# Editing a nanobody against an insect nuclear receptor

The target is a nuclear receptor domain-containing protein from Neoptera, possibly a single domain of it: MGTGDRLLDIPCKVCGDRSSGKHYGIYSCDGCSGFFKRSIHRNRVYTCKAQGDSKGRCPIDKTHRNQCRACRLNKCFQSAMNKDGKF

The starting nanobody, numbered sequentially along its chain: EVQLLESGGGLVQPGGSLRLSCAASGFSFIRYFMSWVRQAPGKGPEWVSGIIIIVDMTYYARSVKGRFTISRDNSKNTLYLQMNSLRAEDTAVYYCARARNYLLAREDVRYFDYRGQGTLVTVSS

Predicted structure:
């Protein structure tokens, strides 16, 4: 097994890090599942601050996922994270 | 084939109310940012309201917040817009539209990849 007894070889649909199981309907890491939970629970509205052609398209991977919360949340939706699994 | 069919438009006096409907078919609308976009005579299109169906998160343009309510009935694949306290400046053709990326579409209506034929709302004395 890789690192940690809870990590799978199945990638997080949001950022590509190792998933810890299905959360909110998709395989996802604890970071992205926690981020989604907090964002939906607190009804957060984030703004993407990138300029020009980068706006709304910030990279969301293991090393960049914390650089733009707006794009991270958008990627959660595009990956079909849904409240059926939690809300 | 993808279809979005708007209805419920009409003539109404200032201060009045209307409810628009949009019947969606040919796709799973639960996976989209569904929105209403309007176009007043002689003006460019303006995003009005949107909903991320799967998490029930709603968004409104400042010009309509507090007066308009977006909703849906997933069993009927139908999107609604309840419009209250209507004003003359709300006169427009109202379109139902879909997008994959709500960040882009809220700021630039060109990111909606499909819209219907529209339904005319006229607010006049």
């Amino acid at each position: 097994m890789g690192t940690g007894d809870r990590l799978l070889d199945i990638p997080c649909k949001v950022c590509g890090d190792r998933s810890s199981g299905k959360h909110y309907g998709i395989y996802s890491c604890d970071g992205c599942s926690g981020f989604f939970k907090r964002s939906i629970h607190r009804n957060r509205v984030y703004t993407c601050k990138a300029q020009g052609d980068s706006k709304g398209r910030c990279p969301i991977d293991k090393t960049h996922r914390n650089q733009c919360r707006a794009c991270r949340l958008n990627k959660c939706f595009q990956s079909a994270m849904n409240k059926d699994g939690k809300f | 084939e993808v279809q979005l069919l708007e209805s419920g438009g009409g003539l109404v006096q200032p201060g009045g109310s209307l409810r628009l409907s949009c019947a969606a078919s040919g796709f799973s609308f639960i996976r989209y940012f569904m929105s209403w976009v309007r176009q007043a005579p002689g003006k460019g299109p303006e995003w009005v309201s949107g909903i991320i169906i799967i998490v029930d998160m709603t968004y409104y343009a400042r010009s309509v917040k507090g007066r308009f309510t977006i909703s849906r009935d997933n069993s009927k694949n139908t999107l609604y817009l309840q419009m209250n306290s209507l004003r003359a400046e709300d006169t427009a053709v109202y379109y139902c539209a879909r997008a994959r990326n709500y960040l882009l579409a809220r700021e630039d209506v060109r990111y909606f990849d499909y819209r219907g034929q529209g339904t005319l709302v006229t607010v006049s004395s």

All structures and outcomes here are computed predictions of the interface and its quality, with no experiments behind them.

## I52M and V55P

The first candidate, with I52M and V55P in CDR2, is inferior by the score to the starting template. There, binder I52 rests on target F77, and V55 on target F36, I40 and F77. The candidate has no reliable pose, though proline may distort the loop.

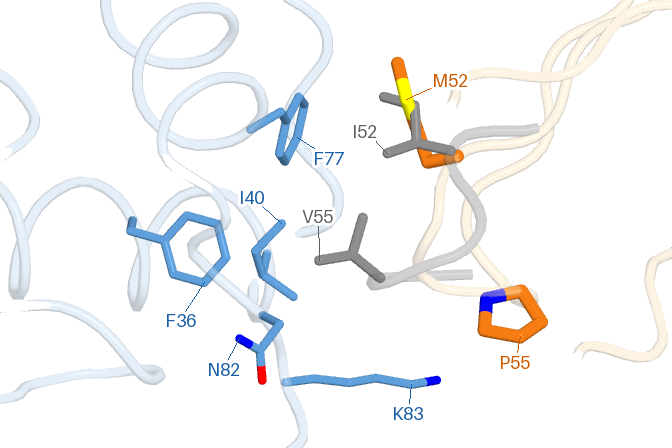
I52M and V55P overlaid on the template's pose, with old side chains gray, new ones orange and target residues, including F36, I40 and F77, blue. Throughout, dashed lines are the polar contacts of just the one model drawn; only those that persist from model to model count as bonds in the text.

## I52T and Y111T

Pairing I52T with Y111T in CDR3 is predicted to diminish binding. The pose is uncertain, but threonine offers target F77 less nonpolar surface and is probably too short to keep binder Y111's hydrogen bond to target R57.

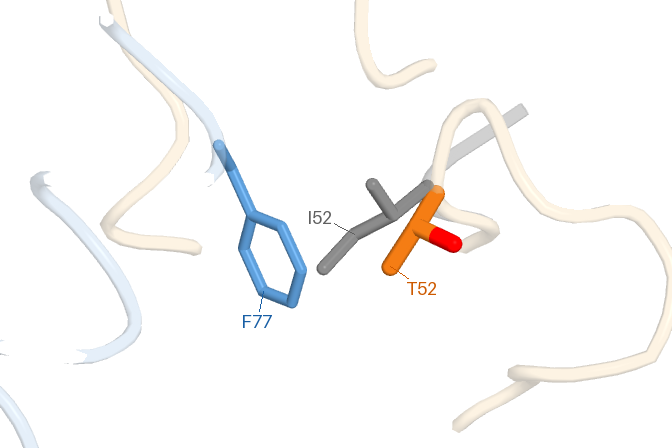
I52T overlaid on the template's pose, beside target F77.

## I54R and L103I

I54R in CDR2 and L103I in CDR3 are predicted to be tolerated, with no gain, so the template stays. Binder I54 originally meets target N82, and L103 meets target A70, C71 and N74. Without a dependable new pose, contacts cannot explain the tie.

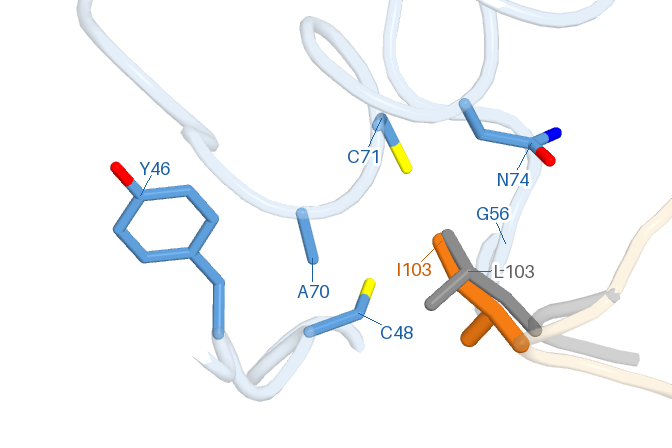
L103I near target A70, C71 and N74.

## V55Y and E107Y

V55Y with E107Y in CDR3 is predicted to boost binding, and this candidate becomes the template. Binder Y55 keeps valine's contacts and also reaches target M81, hydrogen bonding to its backbone. Binder Y107 trades a salt bridge with target K55 for packing.

Elsewhere, binder Y102 gains contact with target L73 and hydrogen bonds to N74, while binder N101 loses its bond to target G56. The larger ring at 55 plausibly fills the hydrophobic patch better, though either edit could contribute.

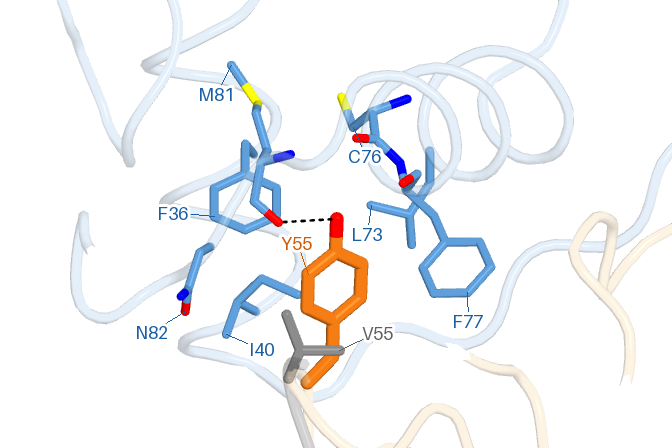
V55Y among target F36, I40, F77 and M81.

## Y32F and R106Y

Y32F in CDR1 with R106Y in CDR3 is predicted to be severely damaging. In the template, binder Y32 only grazes target F77, and R106 only grazes target Y46. Such slight contacts do not explain the loss, and the new pose is unresolved.

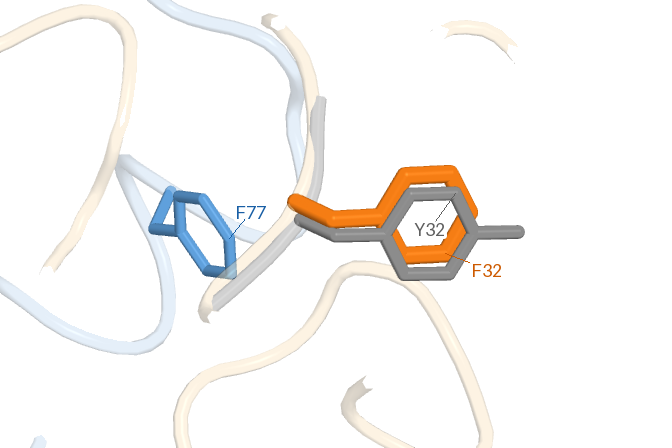
Y32F overlaid on the template's pose, near target F77.

## Y55V and R100L

The candidate combining Y55V with R100L in CDR3 is far inferior by the score. It cannot be placed reliably, but valine presumably gives up the reach to target M81. Binder R100 only brushes target F77 and Q78 in this template, yet its replacement may also matter.

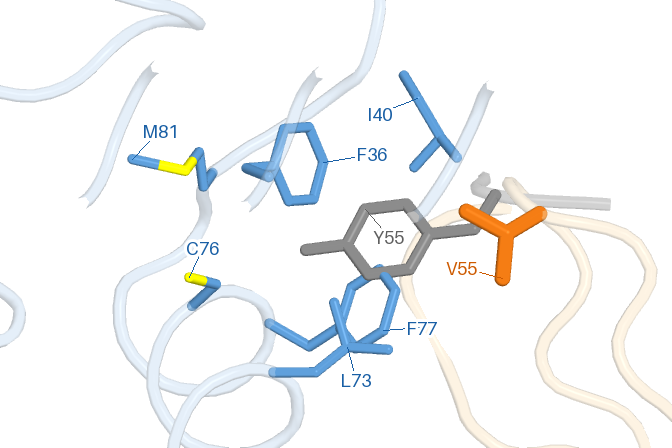
Y55V beside target F36, I40, F77 and M81.

## Y55K and Y59F

Two CDR2 edits, Y55K and Y59F, are predicted to diminish binding sharply. Binder Y59 has little contact with target V45, whereas lysine at 55 would bring a charge against target F36, I40 and F77. That mismatch is a possible cause, with no firm pose to support it.

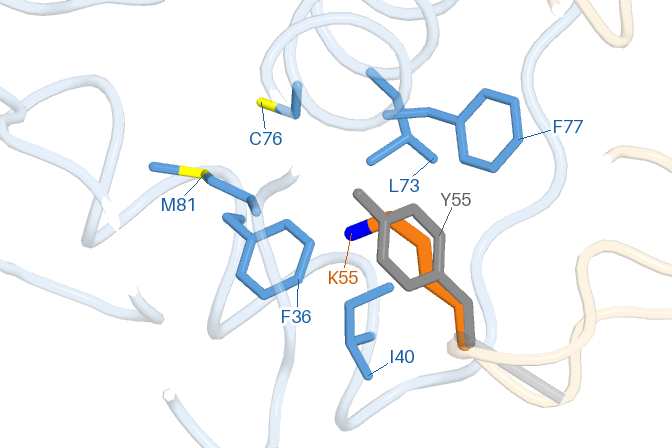
Y55K overlaid on the template's pose, facing target F36, I40 and F77.

## N101Q and Y102S

N101Q and Y102S in CDR3 are predicted to be highly damaging. Both original residues hydrogen bond to target N74, and binder Y102 lies against target L73, N74 and F77. The new pose is unclear, but serine likely sacrifices that packing, and the longer glutamine may misplace its amide.

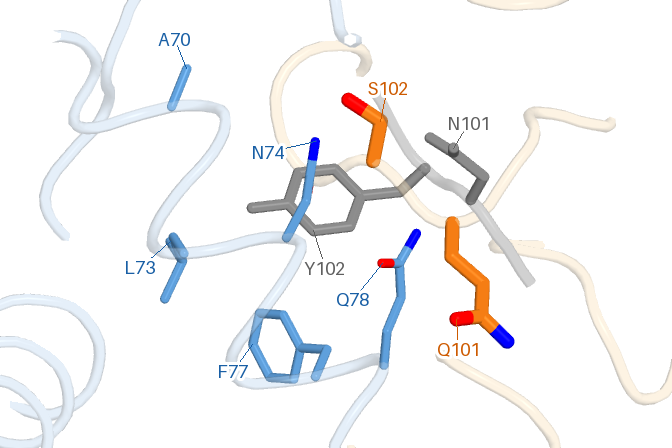
N101Q and Y102S around target L73, N74 and F77.

## R31A and Y55L

With R31A in CDR1 and Y55L, the candidate is inferior by the score. No trustworthy pose emerges. Alanine probably loses binder R31's contact with target F87, while leucine, although hydrophobic, lacks a hydroxyl to offer the backbone of target M81.

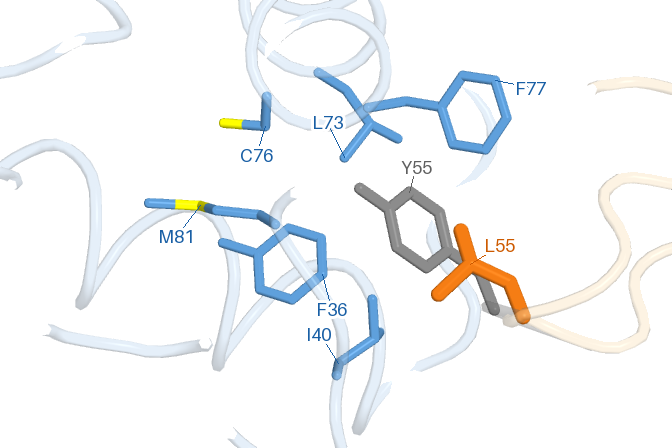
Y55L near target F36, I40, F77 and M81.

## Y55W and R106M

Y55W and R106M are predicted to be advantageous, and both enter the template. Binder W55 retains packing with target F36, I40 and F77 and a hydrogen bond to the M81 backbone. It now lies against target L73 and C76 instead of M81, as binder Y102 releases L73.

Binder M106 makes no lasting contact, where arginine skimmed target Y46. The broader indole ring is thus the likelier contributor, although the edits are not tested separately.

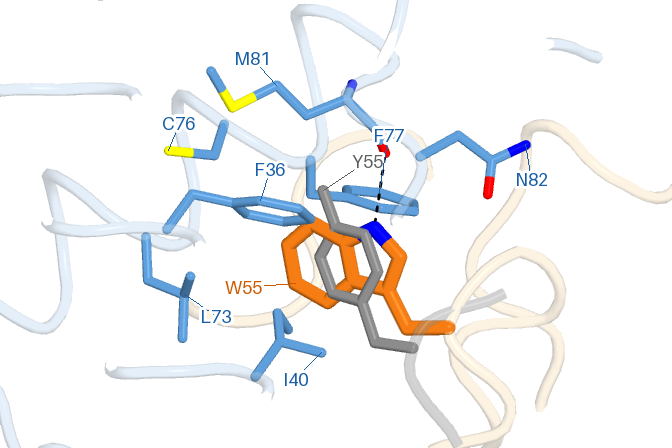
Y55W among target F36, I40, L73, C76, F77 and M81.

## R31Y and A99D

R31Y with A99D in CDR3 is far inferior by the score. In the template, binder R31 leans on target F87, and A99 sits at the edge of target F77. Aspartate may put a charge somewhere poorly solvated, but the pose is too uncertain to tell.

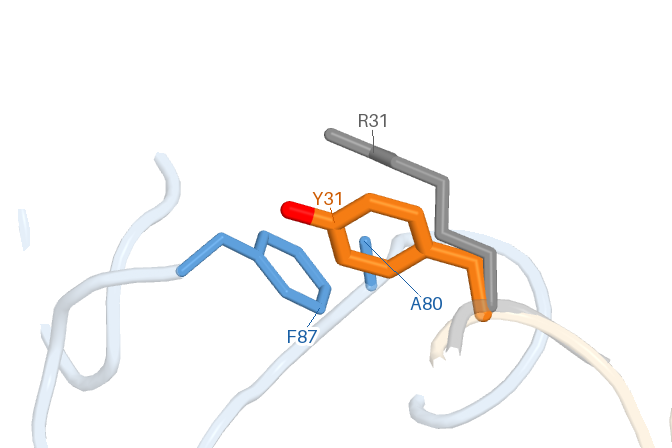
R31Y overlaid on the template's pose, near target A80 and F87.

## M57R and Y107E

M57R in CDR2 and the reversion Y107E are predicted to boost binding, giving a new template. Where methionine only skirted target I40, N43 and R44, binder R57 hydrogen bonds to the backbones of N43 and R44. Arginine's length and donor groups plausibly suit this loop.

The restored E107 hardly meets target K55, against which tyrosine had packed. Binder R31 and I54 gain contact with target A80 and N82 respectively, and binder R100's backbone bonds to target Q78, so the benefit may be shared.

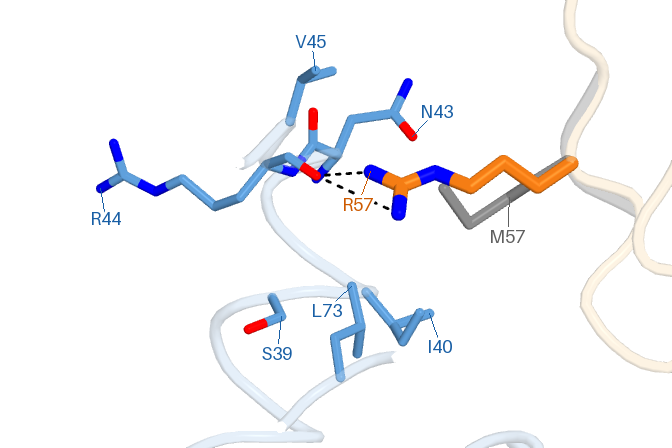
M57R beside target I40, N43 and R44.

## I54F and W55V

I54F with W55V is predicted to diminish binding greatly. Binder F54 adds target F77, M81 and F87 to the existing N82 contact. However, V55 loses tryptophan's packing with target L73 and C76 and its hydrogen bonds to M81 and K83. Extra packing next door apparently cannot compensate.

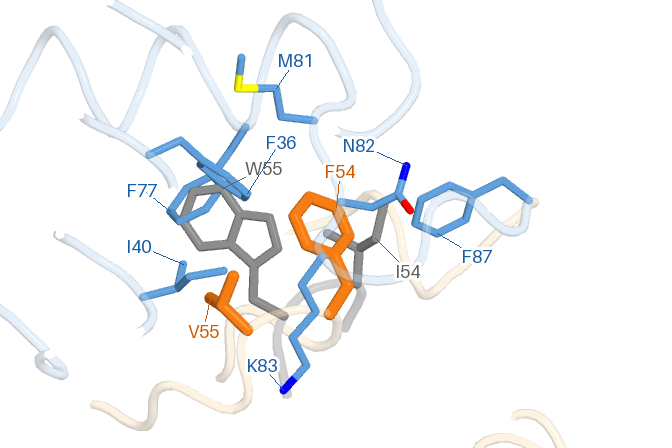
I54F and W55V among target F36, I40, F77, M81 and F87.

## I52L and W55I

The candidate carrying I52L and W55I is predicted to be strongly damaging. Binder L52 still meets target F77, but I55 holds only target I40 and F77, losing F36, L73, C76 and the hydrogen bonds. This suggests that position 55 needs size and a donor as well as hydrophobicity.

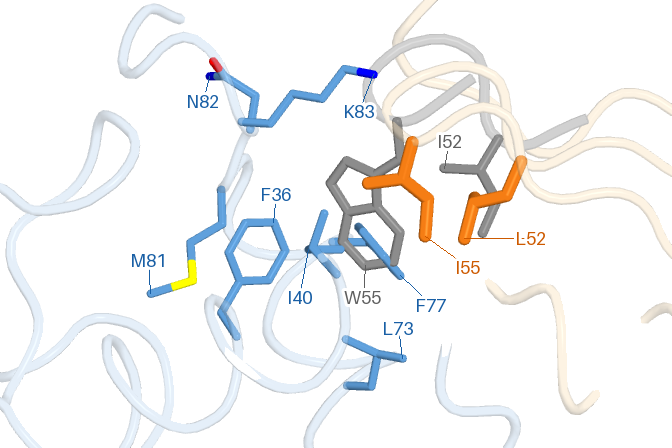
I52L and W55I near target F36, I40, L73 and F77.

## Y32F and I54S

Y32F with I54S is about level by the score, leaving the template unchanged. Binder F32 remains at the fringe of target F77, and S54 keeps only a light touch where isoleucine packed against target N82. That packing seems dispensable. The tie also hints that R106Y drove the earlier loss alongside Y32F, although the templates differ.

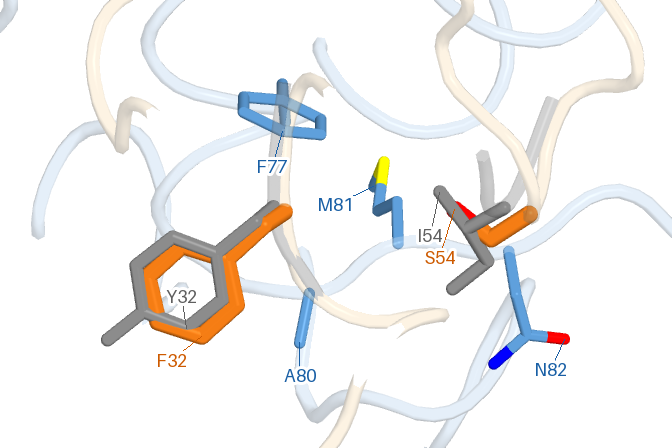
Y32F and I54S near target F77, M81 and N82.

## N101S and Y102F

N101S and Y102F are predicted to diminish binding and are not kept. Binder S101 still bonds to target N74 but misses the G56 backbone, which N101 reaches in this template. Binder F102 keeps its packing and adds target L73, yet loses the bond to the N74 backbone. These missing polar links may explain the decline.

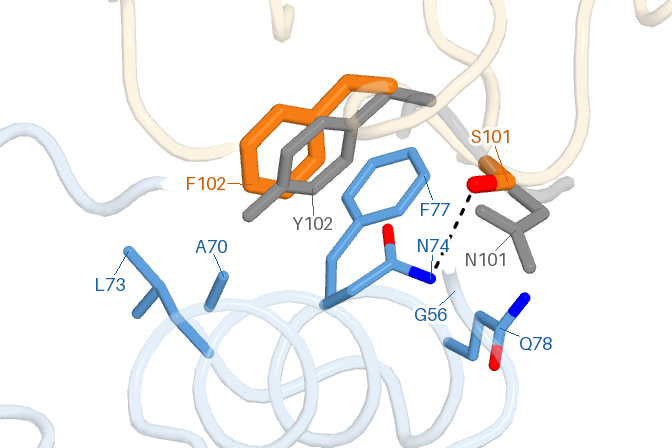
N101S and Y102F beside target G56, L73, N74 and F77.

## V55W, M57R and R106M together

The best design is the template formed by M57R and Y107E. It differs from the start by V55W, M57R and R106M and is far superior by the score, with a moderately confident predicted interface.

Its sequence: EVQLLESGGGLVQPGGSLRLSCAASGFSFIRYFMSWVRQAPGKGPEWVSGIIIIWDRTYYARSVKGRFTISRDNSKNTLYLQMNSLRAEDTAVYYCARARNYLLAMEDVRYFDYRGQGTLVTVSS

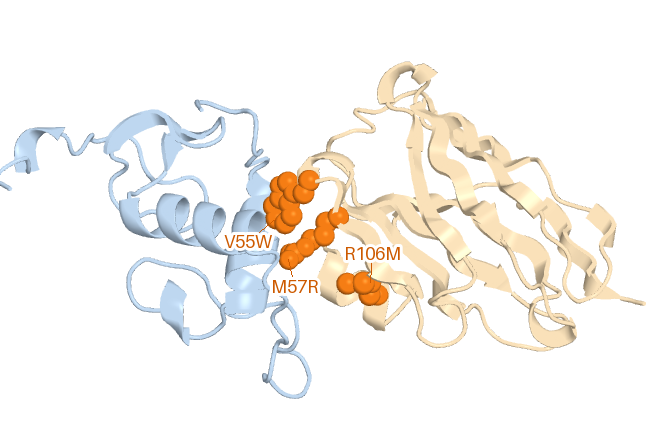
The whole complex, with the target pale blue, the binder pale orange and side chains that differ from the start as orange spheres.

## What the predictions favor

Because edits come in pairs, preferences at single positions are inferences. In CDR2, the predictions favor a large aromatic donor at binder position 55, especially tryptophan, covering target F36, I40, L73, C76 and F77 while bonding to the M81 backbone. They also favor arginine at binder 57 for the target's N43–R44 backbone, and keeping binder I52 against target F77.

In CDR3, they favor retaining the amide of N101 and the phenol of Y102 around target N74. Binder R100 and Y111 add hydrogen bonds to target Q78 and R57 respectively, while binder L103 and L104 supply nonpolar packing. Binder position 54 appears more forgiving.

The changes to avoid are aliphatic, charged or proline residues at binder 55, and edits that strip hydrogen bonds from binder 101 and 102.